Researcher: The target is the cytotoxic translational repressor of a bacterial toxin-antitoxin stability system: MADNTLRLDLNSPVFQRDLFVLEKAEQTALLSTLKRLSTMSWPQVYADRGLKWEAIHSRQGPNGQRLYSFRASKVFRVLGYRDGPWLRILSLHADHDSAYH

The starting design is an 80-residue minibinder: MEEAIKKALSLLIIFVKDYEKEDPKIKEGIKEAKKILKEDDEEKLKKAYKILIELLQKIAIEQKNQQIEIFLQLFPNFLQ

How does it sit?

Modeller: All structures and outcomes here come from computation, not measurement. The binder lies against the target with helices 1 and 4. On helix 1, K7 meets target V21, L11 rests on target L19, F20, Q27 and L31, I14 touches target K24 and T28, and D18 forms a salt bridge with target K35.

On helix 4, I70, F71 and L74 cover a hydrophobic patch made of target L8, L10, L19, L31 and L34. Binder Q67 hydrogen-bonds to target S38. Binder Q73 hydrogen-bonds to target N11 and Q16 and to the backbone of target L8 and L10.

Researcher: Each trial mutates the best design so far, the parent. What does L11M+I70V do?

Modeller: It performs about like the parent in silico and is not kept. Methionine retains target L19, F20 and Q27 but loses L31, while valine still reaches target L8 and L10. Both positions seem to tolerate these conservative hydrophobic swaps.

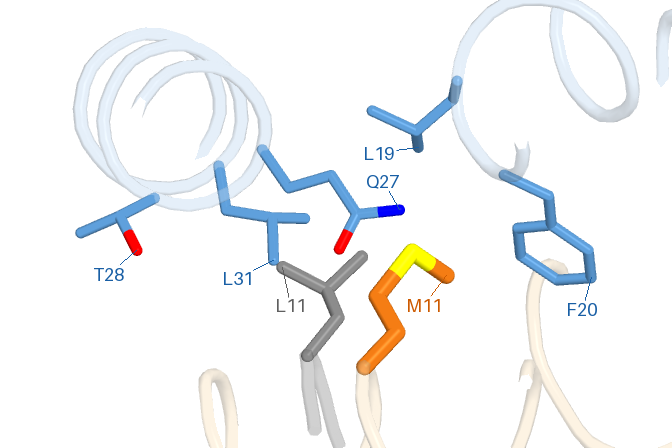
Binder L11M near target L19, F20, Q27 and L31, with the old side chain gray, the new one orange and target residues blue. In every panel, a dashed line is a polar contact in that particular model; the description keeps to bonds found in a majority of the models.

Researcher: And L74R, on helix 4?

Modeller: The predicted effect is strongly negative. Leucine sits against target L10 and L19, whereas the arginine variant cannot be placed reliably on the target. Burying a charge among those leucines is probably too costly.

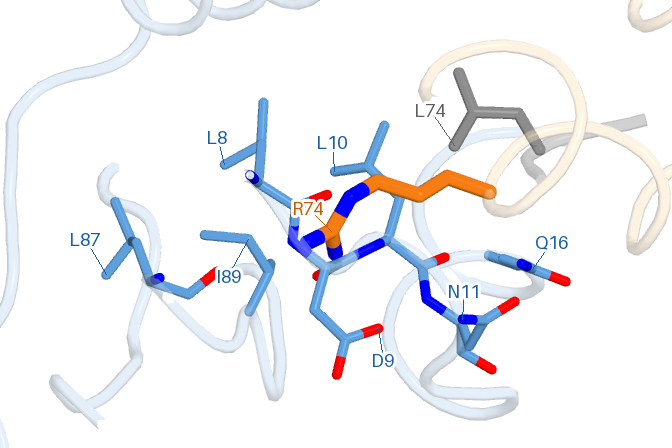
Binder L74R, laid onto the parent's pose, near target L8, L10, N11 and Q16.

Researcher: What about L74H?

Modeller: This is expected to be a much weaker binder, again with no trustworthy pose. Histidine is shorter than arginine and usually neutral, so the likely shared problem is polarity where the target offers a greasy surface.

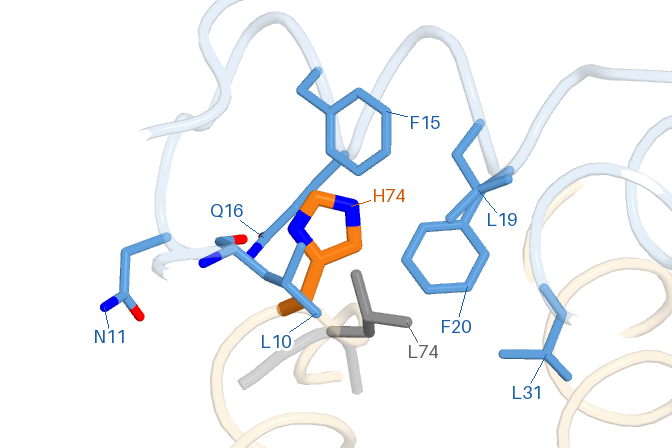
Binder L74H, laid onto the parent's pose, near target L10, F15, L19 and L31.

Researcher: What happens with Q67E?

Modeller: It outperforms in silico and becomes the parent. The glutamine's hydrogen bond to target S38 gives way to a glutamate that lies along target K35 and forms a salt bridge with it. The side chains are nearly the same size, so a negative charge beside that lysine is the plausible benefit.

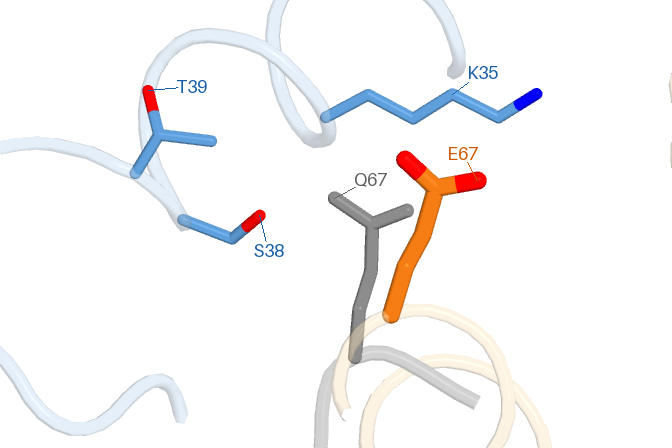
Binder Q67E with target K35, S38 and T39.

Researcher: How does A8I+F15L fare?

Modeller: It underperforms in silico. Isoleucine fills out the alanine's faint contact with target F20, but binder F15, which leans on target K35, becomes a leucine that only grazes L31 and K35. Losing the ring against the lysine's hydrocarbon stem may outweigh the gain, though neither mutation is tried alone.

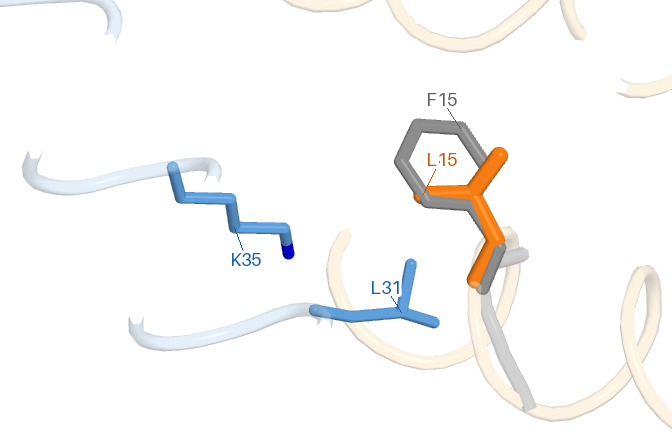
Binder F15L with target L31 and K35.

Researcher: And S10T+Q73N?

Modeller: The predicted effect is negative. Binder position 10 merely brushes the target, at K24 before and Q27 after. Asparagine at 73 keeps contact with target N11 and a backbone hydrogen bond involving Q16, but loses the hydrogen bonds to L8, L10 and N11. Binder I70 gains contact with target L10. I suspect the amide, one carbon shorter, cannot reach its partners.

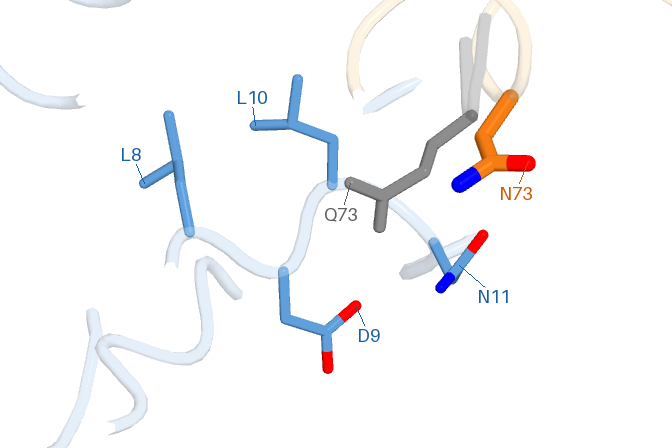
Binder Q73N with target L8, D9, L10 and N11.

Researcher: What comes of I14K+G29L?

Modeller: It underperforms badly in silico. Binder I14 spreads over target K24, Q27, T28 and L31, while lysine offers just a hydrogen bond to T28, and binder L11 loses target Q27 too. Lost packing and a positive charge near target K24 could be responsible. Position 29 on binder helix 2 makes no lasting target contact either way, but leucine there might disturb the fold.

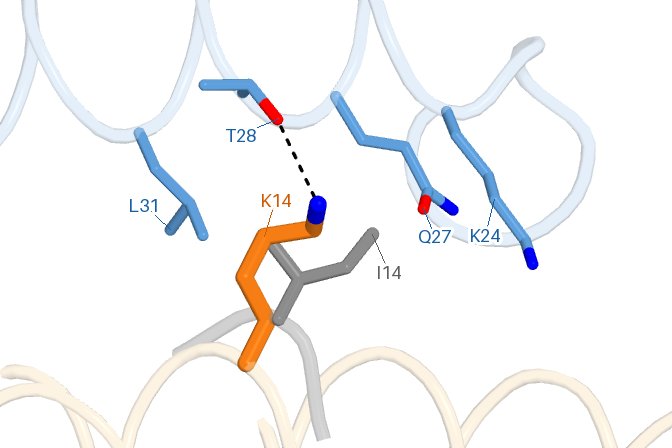
Binder I14K with target K24, Q27, T28 and L31.

Researcher: How about A8F+Q73I?

Modeller: A far weaker binder is expected. The new phenylalanine meets target F20, and binder F15 gains a backbone hydrogen bond with target K35. However, isoleucine at 73 keeps only packing on target N11, and the glutamine's hydrogen bonds vanish. As with asparagine, that loss is a likely cause, although bulk at binder position 8 may contribute.

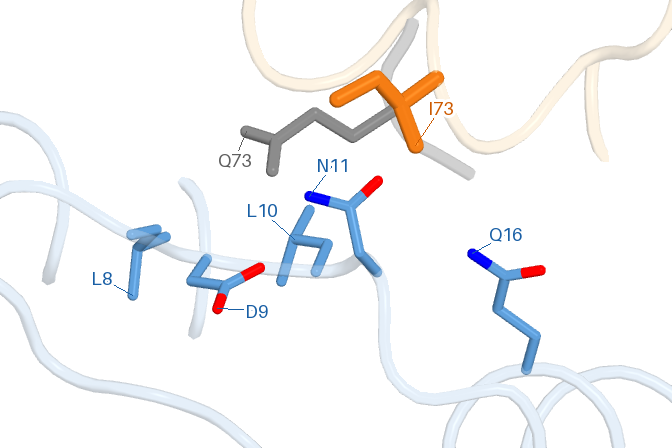
Binder Q73I with target L8, D9, L10, N11 and Q16.

Researcher: What does L52I do?

Modeller: The predicted effect is neutral, so the parent stays. Neither side chain at this helix 3 position engages the target. Binder F15 picks up a backbone hydrogen bond with target K35, without evident benefit.

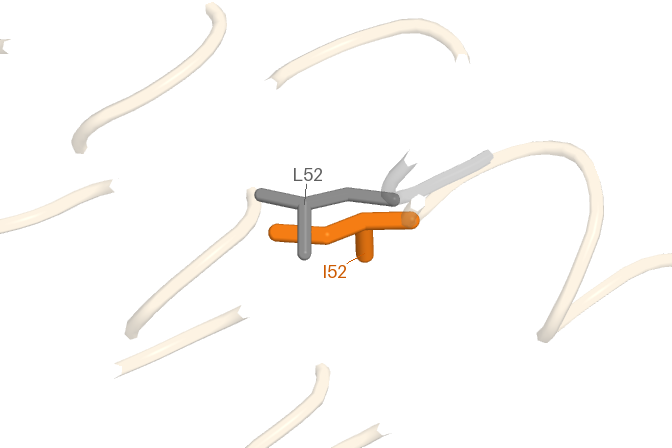
Binder L52I, with no target residue close enough to be drawn.

Researcher: And A4I+L45I?

Modeller: This is expected to be a stronger binder, and both mutations join Q67E in the parent. Alanine at the start of helix 1 has no stable contact, whereas isoleucine reaches target F20. Position 45 on binder helix 3 stays off the interface, and binder I14 loses target T28. Covering more of the F20 ring is the natural explanation, but L45I could also matter through the fold.

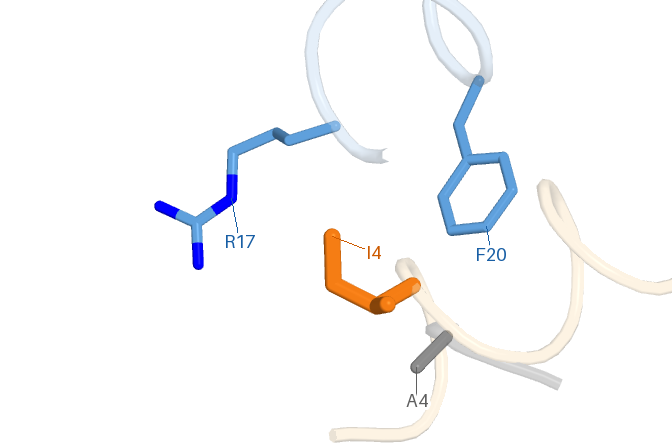
Binder A4I with target R17 and F20.

Researcher: What about I4W?

Modeller: It underperforms in silico. Tryptophan keeps the isoleucine's contact with target F20 and adds R17 and V21, so the contacts do not explain the result. Touching more of the target is no guarantee of a better fit.

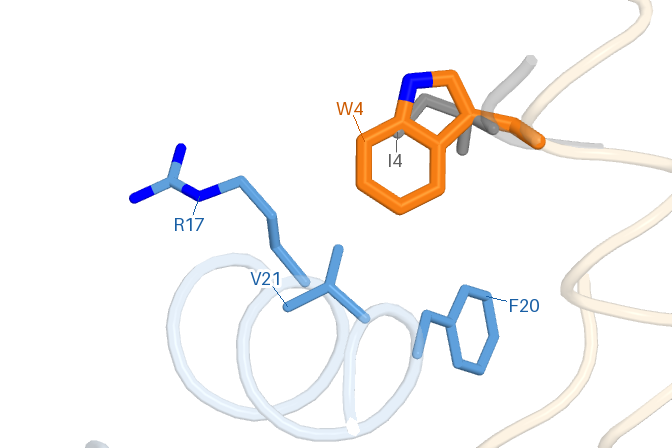
Binder I4W with target R17, F20 and V21.

Researcher: How does S10F+I70T compare?

Modeller: Its predicted effect is negative. Even phenylalanine at binder position 10 only skims the target, at Q27 instead of K24, while binder I14 trades target K24 and Q27 for L31. Threonine at 70 still touches target L8 but brings a hydroxyl to a hydrophobic patch. Either disturbance could be the cause.

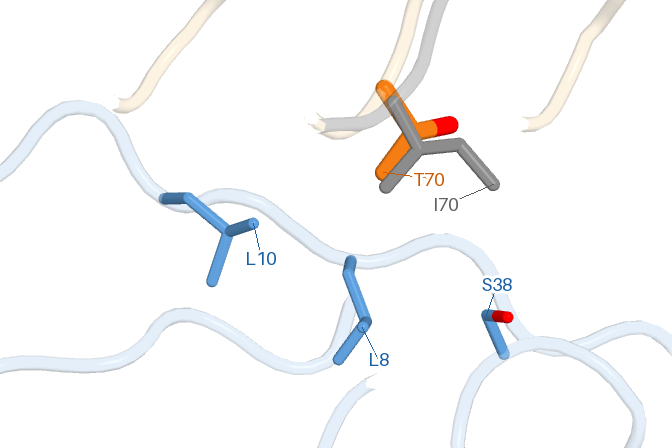
Binder I70T, from S10F+I70T, with target L8, L10 and S38.

Researcher: And D23S+I70T?

Modeller: A weaker binder is expected here too. Position 23, in a binder loop, has no regular target contact before or after. At 70, isoleucine's packing on target L8 fades to glancing contact with L8 and L10. Since both threonine variants fall behind and the similarly sized valine is tolerated, this position probably prefers a nonpolar side chain, though each comes with another mutation.

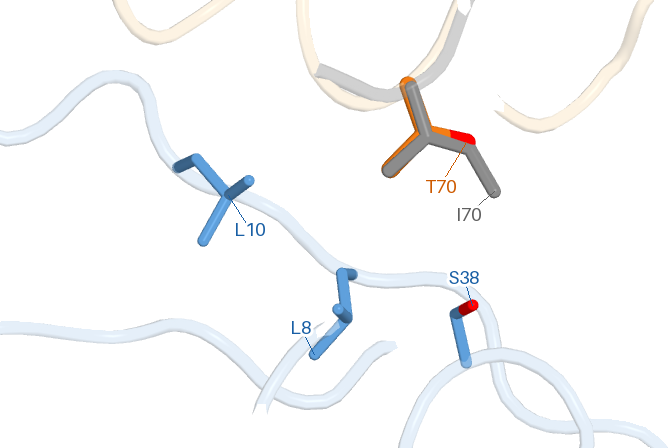
Binder I70T, from D23S+I70T, with target L8, L10 and S38.

Researcher: What does L52I do on the present parent?

Modeller: It again matches the parent in silico and is not kept. The residue remains away from the target. The salt bridge between binder E67 and target K35 drops out without changing the outcome, which cautions against resting too much on one modelled contact.

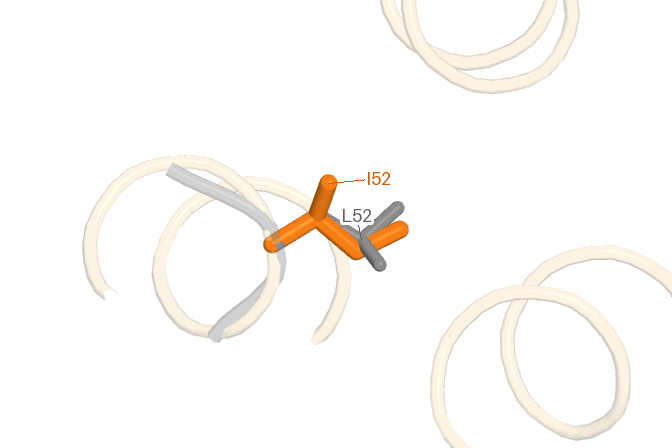
Binder L52I on the updated parent, with no target residue near enough to be drawn.

Researcher: What about I14V+E67Q?

Modeller: The pair underperforms in silico. The smaller valine holds target K24 but loses Q27. Glutamine at 67 still lies along target K35 and hydrogen-bonds to its backbone and to S38, but cannot form the salt bridge. That fits the earlier preference for glutamate, although reduced packing at binder position 14 may share the blame.

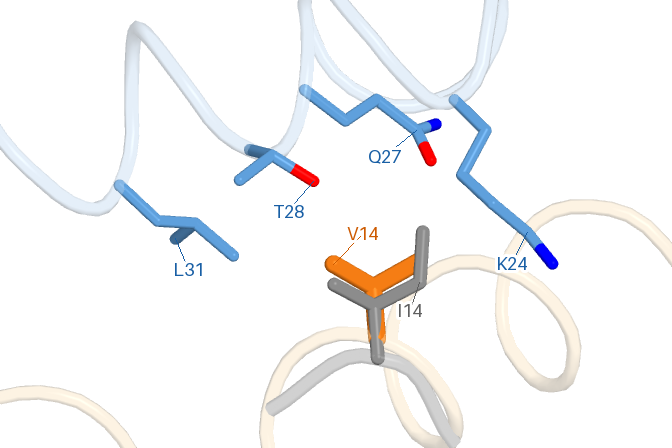
Binder I14V with target K24, Q27, T28 and L31.

Researcher: And F71Y+L74I?

Modeller: The predicted effect is negative and large. Binder F71 nestles among target L10, L31, L34 and K35. Tyrosine hydrogen-bonds to the K35 backbone but gives up L31 and L34. Isoleucine at 74 keeps target L10 and L19 and exchanges target F15 for F20. Elsewhere, binder F75 gains target F20, binder I14 loses target Q27, and binder F15 loses target K35. The added hydroxyl and altered branching may together unsettle a closely fitted hydrophobic core.

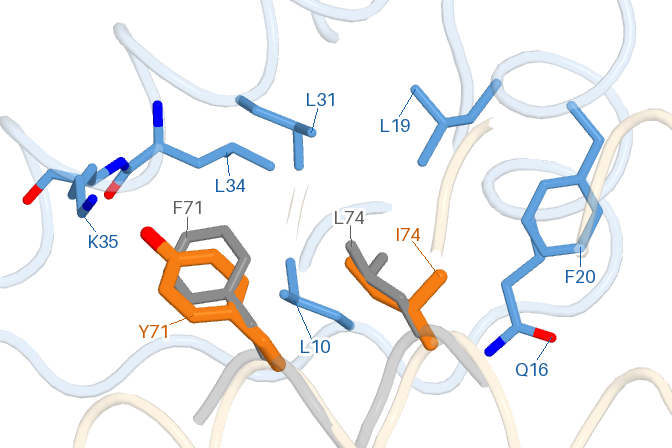
Binder F71Y+L74I with target L10, L19, F20, L31, L34 and K35.

Researcher: Which design is best overall?

Modeller: The one carrying A4I+L45I+Q67E. It far outperforms the starting design in silico, and its interface is predicted with confidence: MEEIIKKALSLLIIFVKDYEKEDPKIKEGIKEAKKILKEDDEEKIKKAYKILIELLQKIAIEQKNQEIEIFLQLFPNFLQ

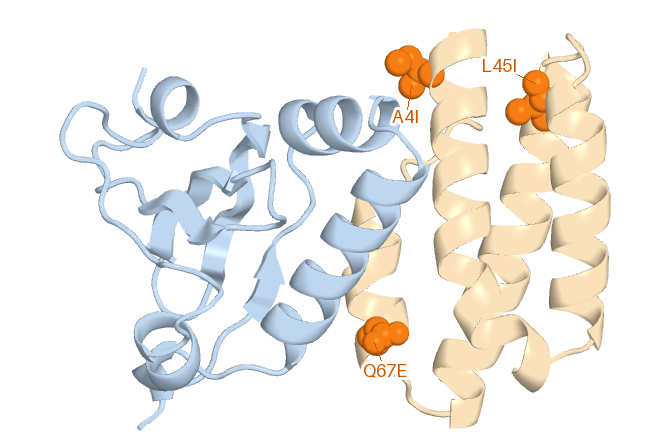
The final complex, with the target pale blue, the binder pale orange and side chains that differ from the start as orange spheres.

Researcher: So what does this target want from a binder?

Modeller: The predictions favor a hydrophobic centre with well-placed polar groups around it. On binder helix 4, that means F71 and L74 against target L10, L19, L31 and L34, with isoleucine or valine at 70 beside target L8. Binder position 73 appears to need glutamine's reach to hydrogen-bond along target L8 to N11. Target K35 suits acidic partners, binder D18 and E67, with the ring of binder F15 alongside.

On binder helix 1, they favor isoleucine at 4 against target F20, leucine or methionine at 11, and isoleucine at 14 over target K24 and Q27. They argue most clearly against arginine or histidine at binder position 74 and tryptophan at 4. From paired mutations, they also discourage tyrosine at 71, isoleucine at 74, threonine at 70, lysine or valine at 14, replacing Q73, and enlarging binder positions 8 and 10.